Engineer: The target is a LIM zinc-binding domain-containing protein from Tylenchina, possibly just one domain of it: MHIPGNNPPLCDICSEPVDFTEPKVKIQKQIIHKECFKCIICDEQLEIGCCAMDHGLCRYFGPMWFCQVHMGLGSGEKYALMKQRMQEMRQK

The starting nanobody, numbered sequentially along its chain, is: QVQLQESGGGLVQAGGSLRLSCAASGTIENIKIMGWYRQAPGKERELVASITRGGVTKYADSVKGRFTISRDNAKNTVYLQMNSLKPEDTAVYYCAVSEWPFRGIFEVGAYWGQGTQVTVSS

Backbone model:
């Protein structure tokens, strides 16, 4: 019996397929590679119950998750810190 | 440092085709997202198309069915095949690449090319 393939779901962070053998996180109707489930500001590996999205930023940019340190910041400050991280990565 | 080398722009008559190329080099090792933006005079820069390392694409509604994005991961090169060109496609086209996996903020995290002019005459 030939069964046409089940297309794997796409990671809600990176938009790449999440193969059934890969570690994943299912949270708030999102499917996310475990490797992608990190704070967008500081890259800390996240755990369910110790992180949050920012609903304002999510509306414009899609899902992004923040660790306990950063999740309490205002949306503007979170955005500024994301940009700062990107600038720092470019500088080494 | 990252260098982006764009090519393929120019002047073409409406209905014609162009193929843009952009090769990334320098200290960039794992490009997660590549894409093209465009900016016409007096307008904001807009996403034309993007493609992930795994080949997942996204297109602006105005170019769907006419433009095709592709990438060669071994060469760190992204291509934009532009068919059925219209005068409304006239703009400076910018290559963008990012090591960030987050497609939603691709524009914020990208390295940018210098831009190449595409002019479509009626």
């Amino acid at each position: 019996m030939h069964i046409p393939g089940n297309n794997p779901p796409l990671c809600d962070i990176c938009s790449e397929p999440v193969d059934f053998t890969e570690p994943k996180v299912k949270i708030q109707k999102q499917i996310i590679h475990k490797e992608c489930f990190k704070c967008i500001i500081c890259d800390e590996q996240l755990e369910i119950g110790c992180c949050a999205m920012d609903h304002g930023l999510c509306r414009y940019f899609g899902p992004m998750w923040f660790c306990q340190v950063h999740m309490g910041l205002g949306s503007g400050e979170k955005y500024a810190l994301m940009k700062q991280r990107m600038q720092e990565m470019r500088q080494k | 440092q990252v260098q982006l080398q764009e090519s393929g722009g120019g002047l073409v008559q409406a209905g014609g085709s162009l193929r843009l190329s952009c090769a990334a080099s320098g200290t960039i090792e794992n490009i997660k997202i590549m894409g093209w933006y465009r900016q016409a005079p007096g307008k904001e820069r807009e996403l034309v198309a993007s493609i992930t390392r795994g080949g997942v694409t996204k297109y602006a509604d105005s170019v769907k069915g006419r433009f095709t994005i592709s990438r060669d991961n071994a060469k760190n090169t992204v291509y934009l095949q532009m068919n059925s060109l219209k005068p409304e496609d006239t703009a400076v086209y910018y290559c963008a690449v990012s090591e960030w996996p987050f497609r939603g903020i691709f524009e914020v995290g990208a390295y940018w090319g210098q831009g190449t002019q595409v002019t479509v005459s009626s």

What does the site look like?

Analyst: Every structure and outcome here is a model's prediction, with nothing measured in an assay. The binder's CDR2 meets a target loop, where T52 and the backbones of R53 and G54 hydrogen-bond to E16. CDR3 covers the target's I13, C14, S15, I40 and F61, and a helix bearing R85, M86, M89 and R90.

Engineer: The first trial combines W100F, G104A, V108G and G109A. Does that leave binding unchanged?

Analyst: No, predicted binding goes down. The binder's W100 originally rests against the target's I40, R85, M86 and M89, and V108 against M86. Both side chains shrink, which may cost hydrophobic contact, but the variant cannot be placed reliably and no single mutation can be blamed.

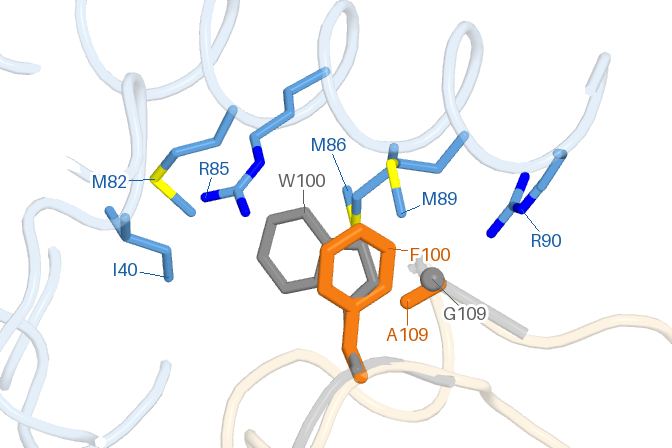
W100F and G109A near target I40, M86, M89 and R90, with old side chains gray, new ones orange and target residues blue. Each close-up shows one of several predicted models, with close polar atoms joined by dashes; some don't hold up in repeat predictions, and the text doesn't count them.

Engineer: Are T52V, G54L, V56P and G109E together harmful or helpful to the complex?

Analyst: Very harmful, by prediction. Valine lacks the hydroxyl that T52 can offer target E16, while proline restricts the backbone where V56 touches target L10. Either could unsettle CDR2, though the new contacts are uncertain.

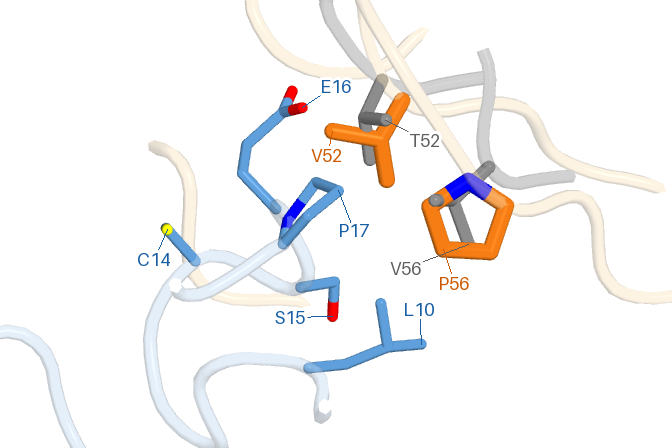
V56P and T52V beside target L10, E16 and P17.

Engineer: How would you categorise A110F: affinity-enhancing, reducing or neutral?

Analyst: Strongly affinity-reducing in the model. The binder's A110 hydrogen-bonds to target R90 through its backbone. Phenylalanine has the same backbone atoms, so perhaps its bulk prevents that approach, but no dependable pose emerges to show it.

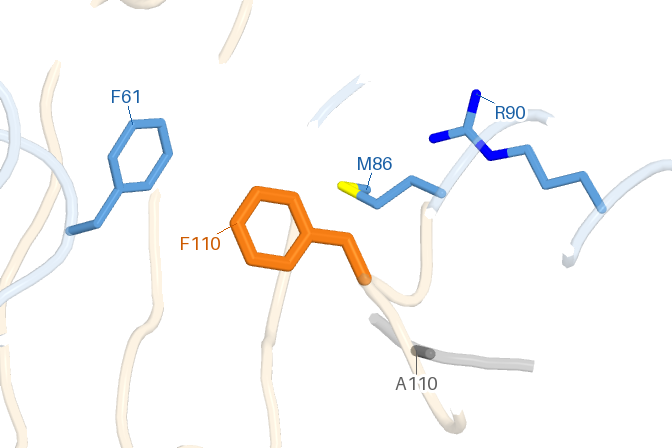
A110F with target F61, M86 and R90.

Engineer: Suppose P101A were present. Would this become a poorer binder?

Analyst: Yes, a much poorer one is predicted. The binder's P101 leans on target C14, and with alanine the docking becomes uncertain. Alanine may give up proline's contact and rigidity while supplying nothing in return.

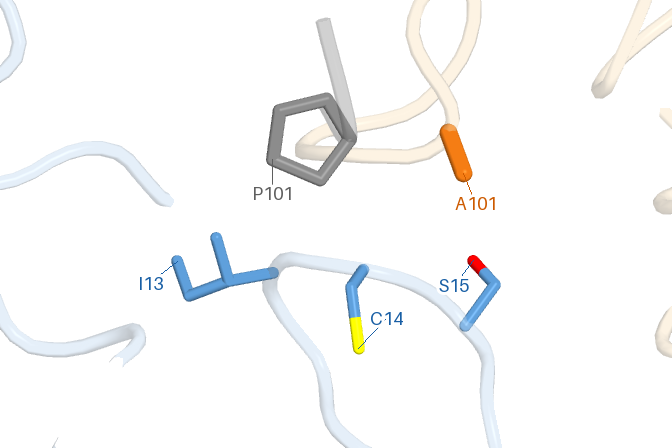
P101A beside target I13, C14 and S15.

Engineer: Does the set R53F, G55A, F102Y and G104F favour or disfavour binding?

Analyst: It disfavours predicted binding. The binder's F102 lies against target I13 and I40, a greasy patch that may not suit tyrosine's hydroxyl. Two glycines at the edge of the interface also gain side chains. Without a trustworthy pose, the cause stays open.

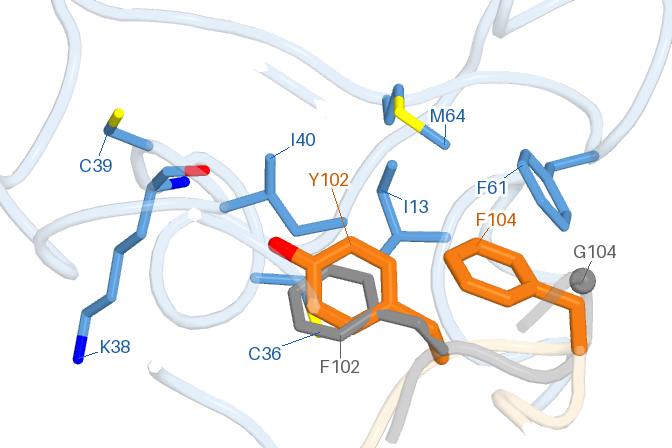
F102Y and G104F near target I13, I40 and F61.

Engineer: Do K32S, G54Q, I105V and V108A leave binding as it is?

Analyst: No, computed binding falls. The binder's I105 and V108 touch target F61 and M86 respectively, and shortening both plausibly loosens that nonpolar contact. The variant has no settled placement, and the other two mutations could contribute.

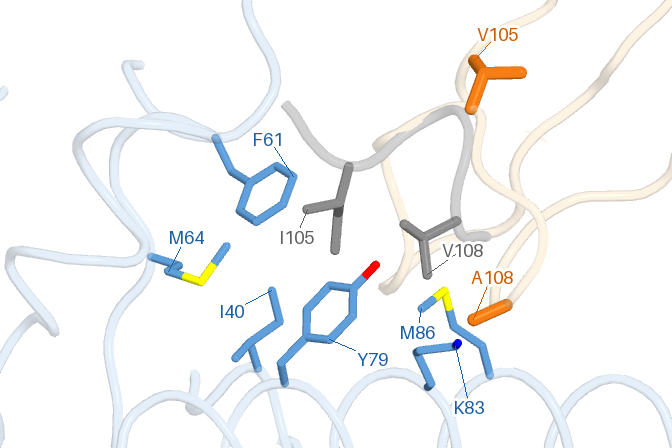
V108A and I105V laid onto the earlier design's pose, near target F61 and M86.

Engineer: Is W100Y alone harmful or helpful?

Analyst: The model finds it very harmful, and the running best is still the starting design. Tyrosine brings a smaller ring and a hydroxyl to where tryptophan meets target I40, M86 and M89. It may fit poorly there, but its contacts are unresolved.

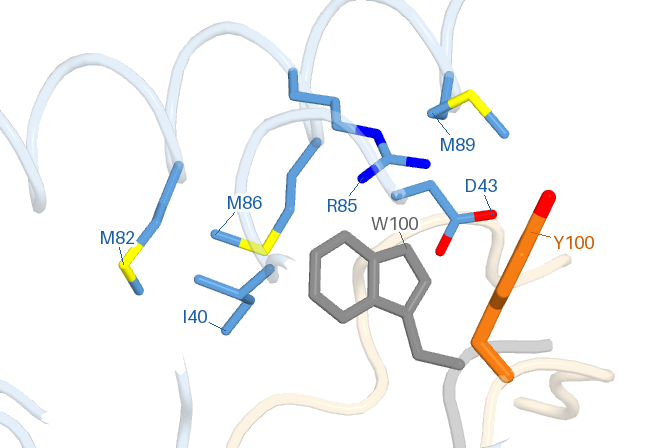
W100Y among target I40, R85, M86 and M89.

Engineer: Which category does T52D fall into?

Analyst: Sharply affinity-reducing, as modelled. The binder's T52 hydrogen-bonds to target E16, whereas aspartate would set one negative charge beside another. Repulsion is a reasonable inference, although no credible complex forms.

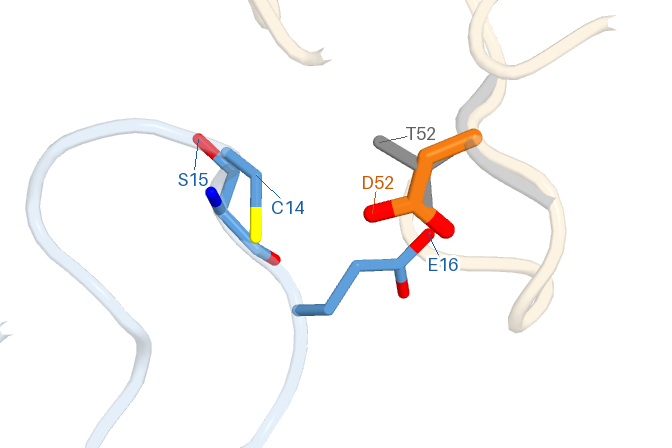
T52D laid onto the earlier design's pose, beside target S15 and E16.

Engineer: Suppose we had P101R. Would the binder be poorer?

Analyst: No, it is predicted to be better, and it becomes the running best. Proline's contact with target C14 gives way to a salt bridge with D43, despite the like charge of target R85 nearby. The binder's R103 and G109 also gain backbone hydrogen bonds to target I13 and R90. Unlike alanine, arginine seems to repay the loss of proline by reaching an acidic partner.

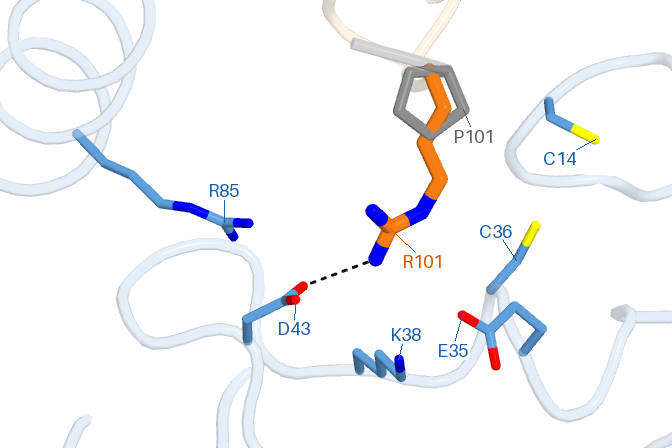
P101R with target C14, D43 and R85.

Engineer: With R101 in place, does W100F favour or disfavour binding?

Analyst: It heavily disfavours binding in the prediction, and the pose becomes unreliable. In this setting, the smaller ring may be unable to replace tryptophan's span from target I40 to R85, M86 and M89.

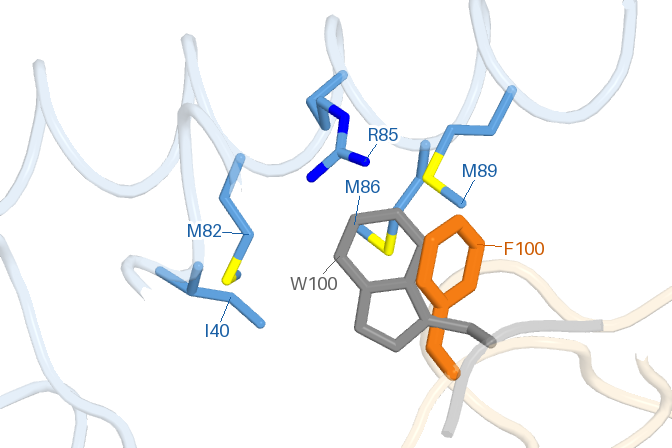
W100F among target I40, R85, M86 and M89.

Engineer: Is binding unchanged by V56I, R103Y, I105D and G109L?

Analyst: No, expected binding drops steeply. In the running best, I105 sits against target F61, M82 and M86, where burying aspartate should be costly. The binder's R103 and G109 also make backbone hydrogen bonds that substitution might disturb. With no clear pose, these explanations cannot be separated.

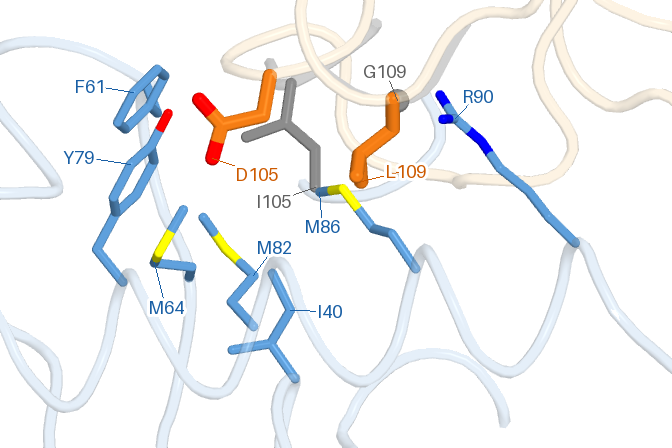
I105D and G109L laid onto the earlier design's pose, near target F61, M82, M86 and R90.

Engineer: Are G54R, W100F, F102W and I105W harmful or helpful as a group?

Analyst: Helpful, the model says, and all four join R101 in the running best. The binder's R54 keeps the backbone bond to target E16 and adds contact with E16 and P17. W102 stays against target I13 and I40, while W105 retains F61 and M82 and reaches Y79 and K83. F100 shifts to target M86, M89 and R90. Since W100F alone is unfavourable, its companions appear to compensate, though none can claim the credit individually.

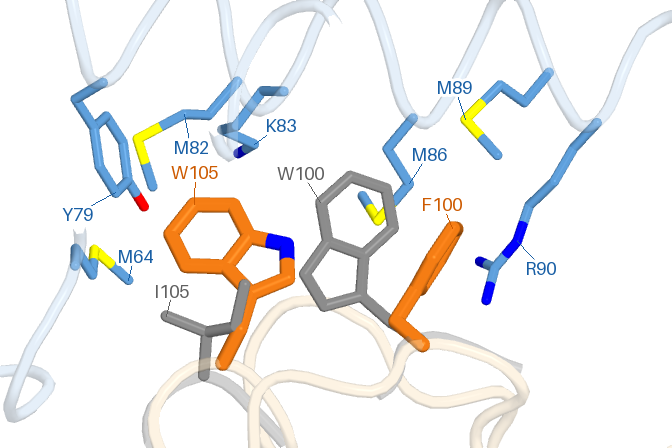
I105W and W100F near target Y79, M82, K83, M86, M89 and R90.

Engineer: How would you classify W102V?

Analyst: Strongly affinity-reducing, by prediction. Tryptophan presses against target I13 and I40, whereas valine only grazes them, F61 and P63. The binder's R101 loses its contact with I13 too. This patch seems to need a large side chain, with hydrophobicity alone insufficient.

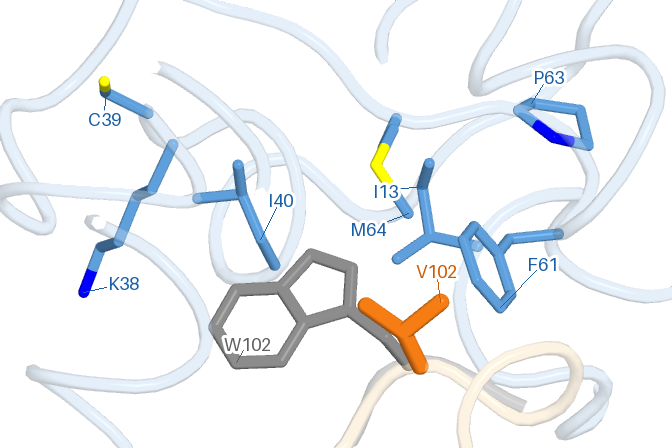
W102V with target I13, I40, F61 and P63.

Engineer: Suppose W105I restored the isoleucine. Would that make a poorer binder?

Analyst: No, it is modelled as about as good, and the running best keeps W105. Isoleucine gives up target Y79 and K83, but holds F61 and M82 and touches I40. Either hydrophobic residue apparently serves, so I105W is unlikely to explain the earlier gain by itself.

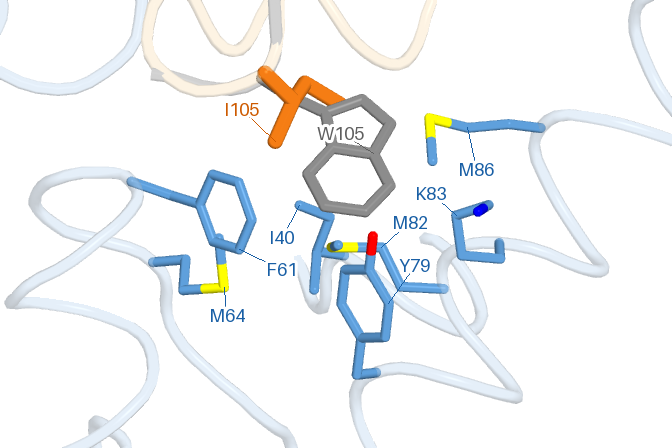
W105I near target I40, F61, Y79, M82 and K83.

Engineer: Does R103S favour or disfavour binding?

Analyst: It favours predicted binding and is carried forward. Serine preserves arginine's backbone-to-backbone bond with target I13 and a hydrogen bond to S15. It adds another bond to the I13 backbone and nestles against C14. A short hydroxyl-bearing side chain seems well matched to this close approach.

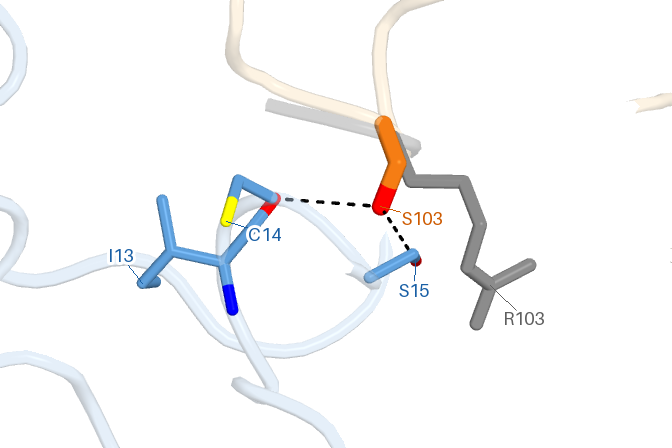
R103S beside target I13, C14 and S15.

Engineer: Does E99N leave binding unchanged?

Analyst: No, computed binding goes up, and the running best takes N99. The binder's E99 forms a salt bridge with target R90, while asparagine merely brushes M89. The binder's Y111 also loses a hydrogen bond to R90. However, F100 leaves R90 and gains target I40, M82 and R85. Giving up the salt bridge may let that ring settle into the hydrophobic surface.

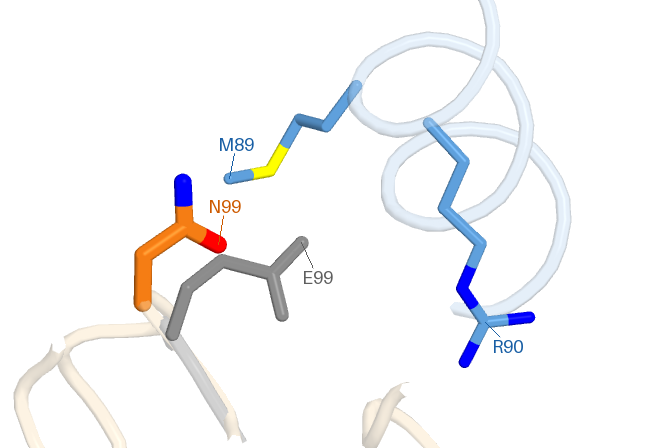
E99N with target M89 and R90.

Engineer: Which design is best overall?

Analyst: The one carrying G54R, E99N, W100F, P101R, F102W, R103S and I105W. It has a confidently modelled interface and is predicted to bind far better than the start: QVQLQESGGGLVQAGGSLRLSCAASGTIENIKIMGWYRQAPGKERELVASITRRGVTKYADSVKGRFTISRDNAKNTVYLQMNSLKPEDTAVYYCAVSNFRWSGWFEVGAYWGQGTQVTVSS

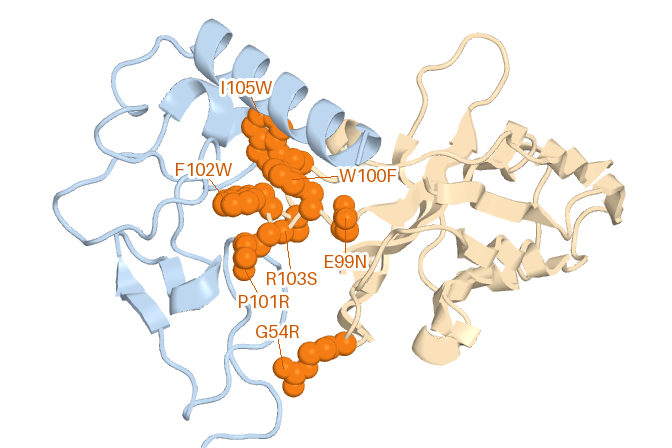
The whole final complex, with the target pale blue, the binder pale orange and side chains that differ from the start as orange spheres.

Engineer: So what does this target want from a binder?

Analyst: The predictions favour a hydrophobic CDR3 core. That means a large aromatic at binder position 102 against target I13 and I40, and tryptophan or isoleucine at 105 against F61 and M82. Position 100 suits an aromatic facing M86 and M89, with phenylalanine tolerated only alongside other changes.

Around that core, they favour arginine at 101, whose acidic partner in the final design is target E35 rather than D43. They also favour serine at 103 against the I13 to S15 loop, and neutral asparagine at 99. T52 and the backbones of 53 and 54 hold target E16, while the backbones of 108 to 110 hold R90.

The predictions argue against aspartate at 52, tyrosine at 100, alanine at 101, valine at 102 and phenylalanine at 110. Aspartate at 105 is also suspect, though it appears only in combination.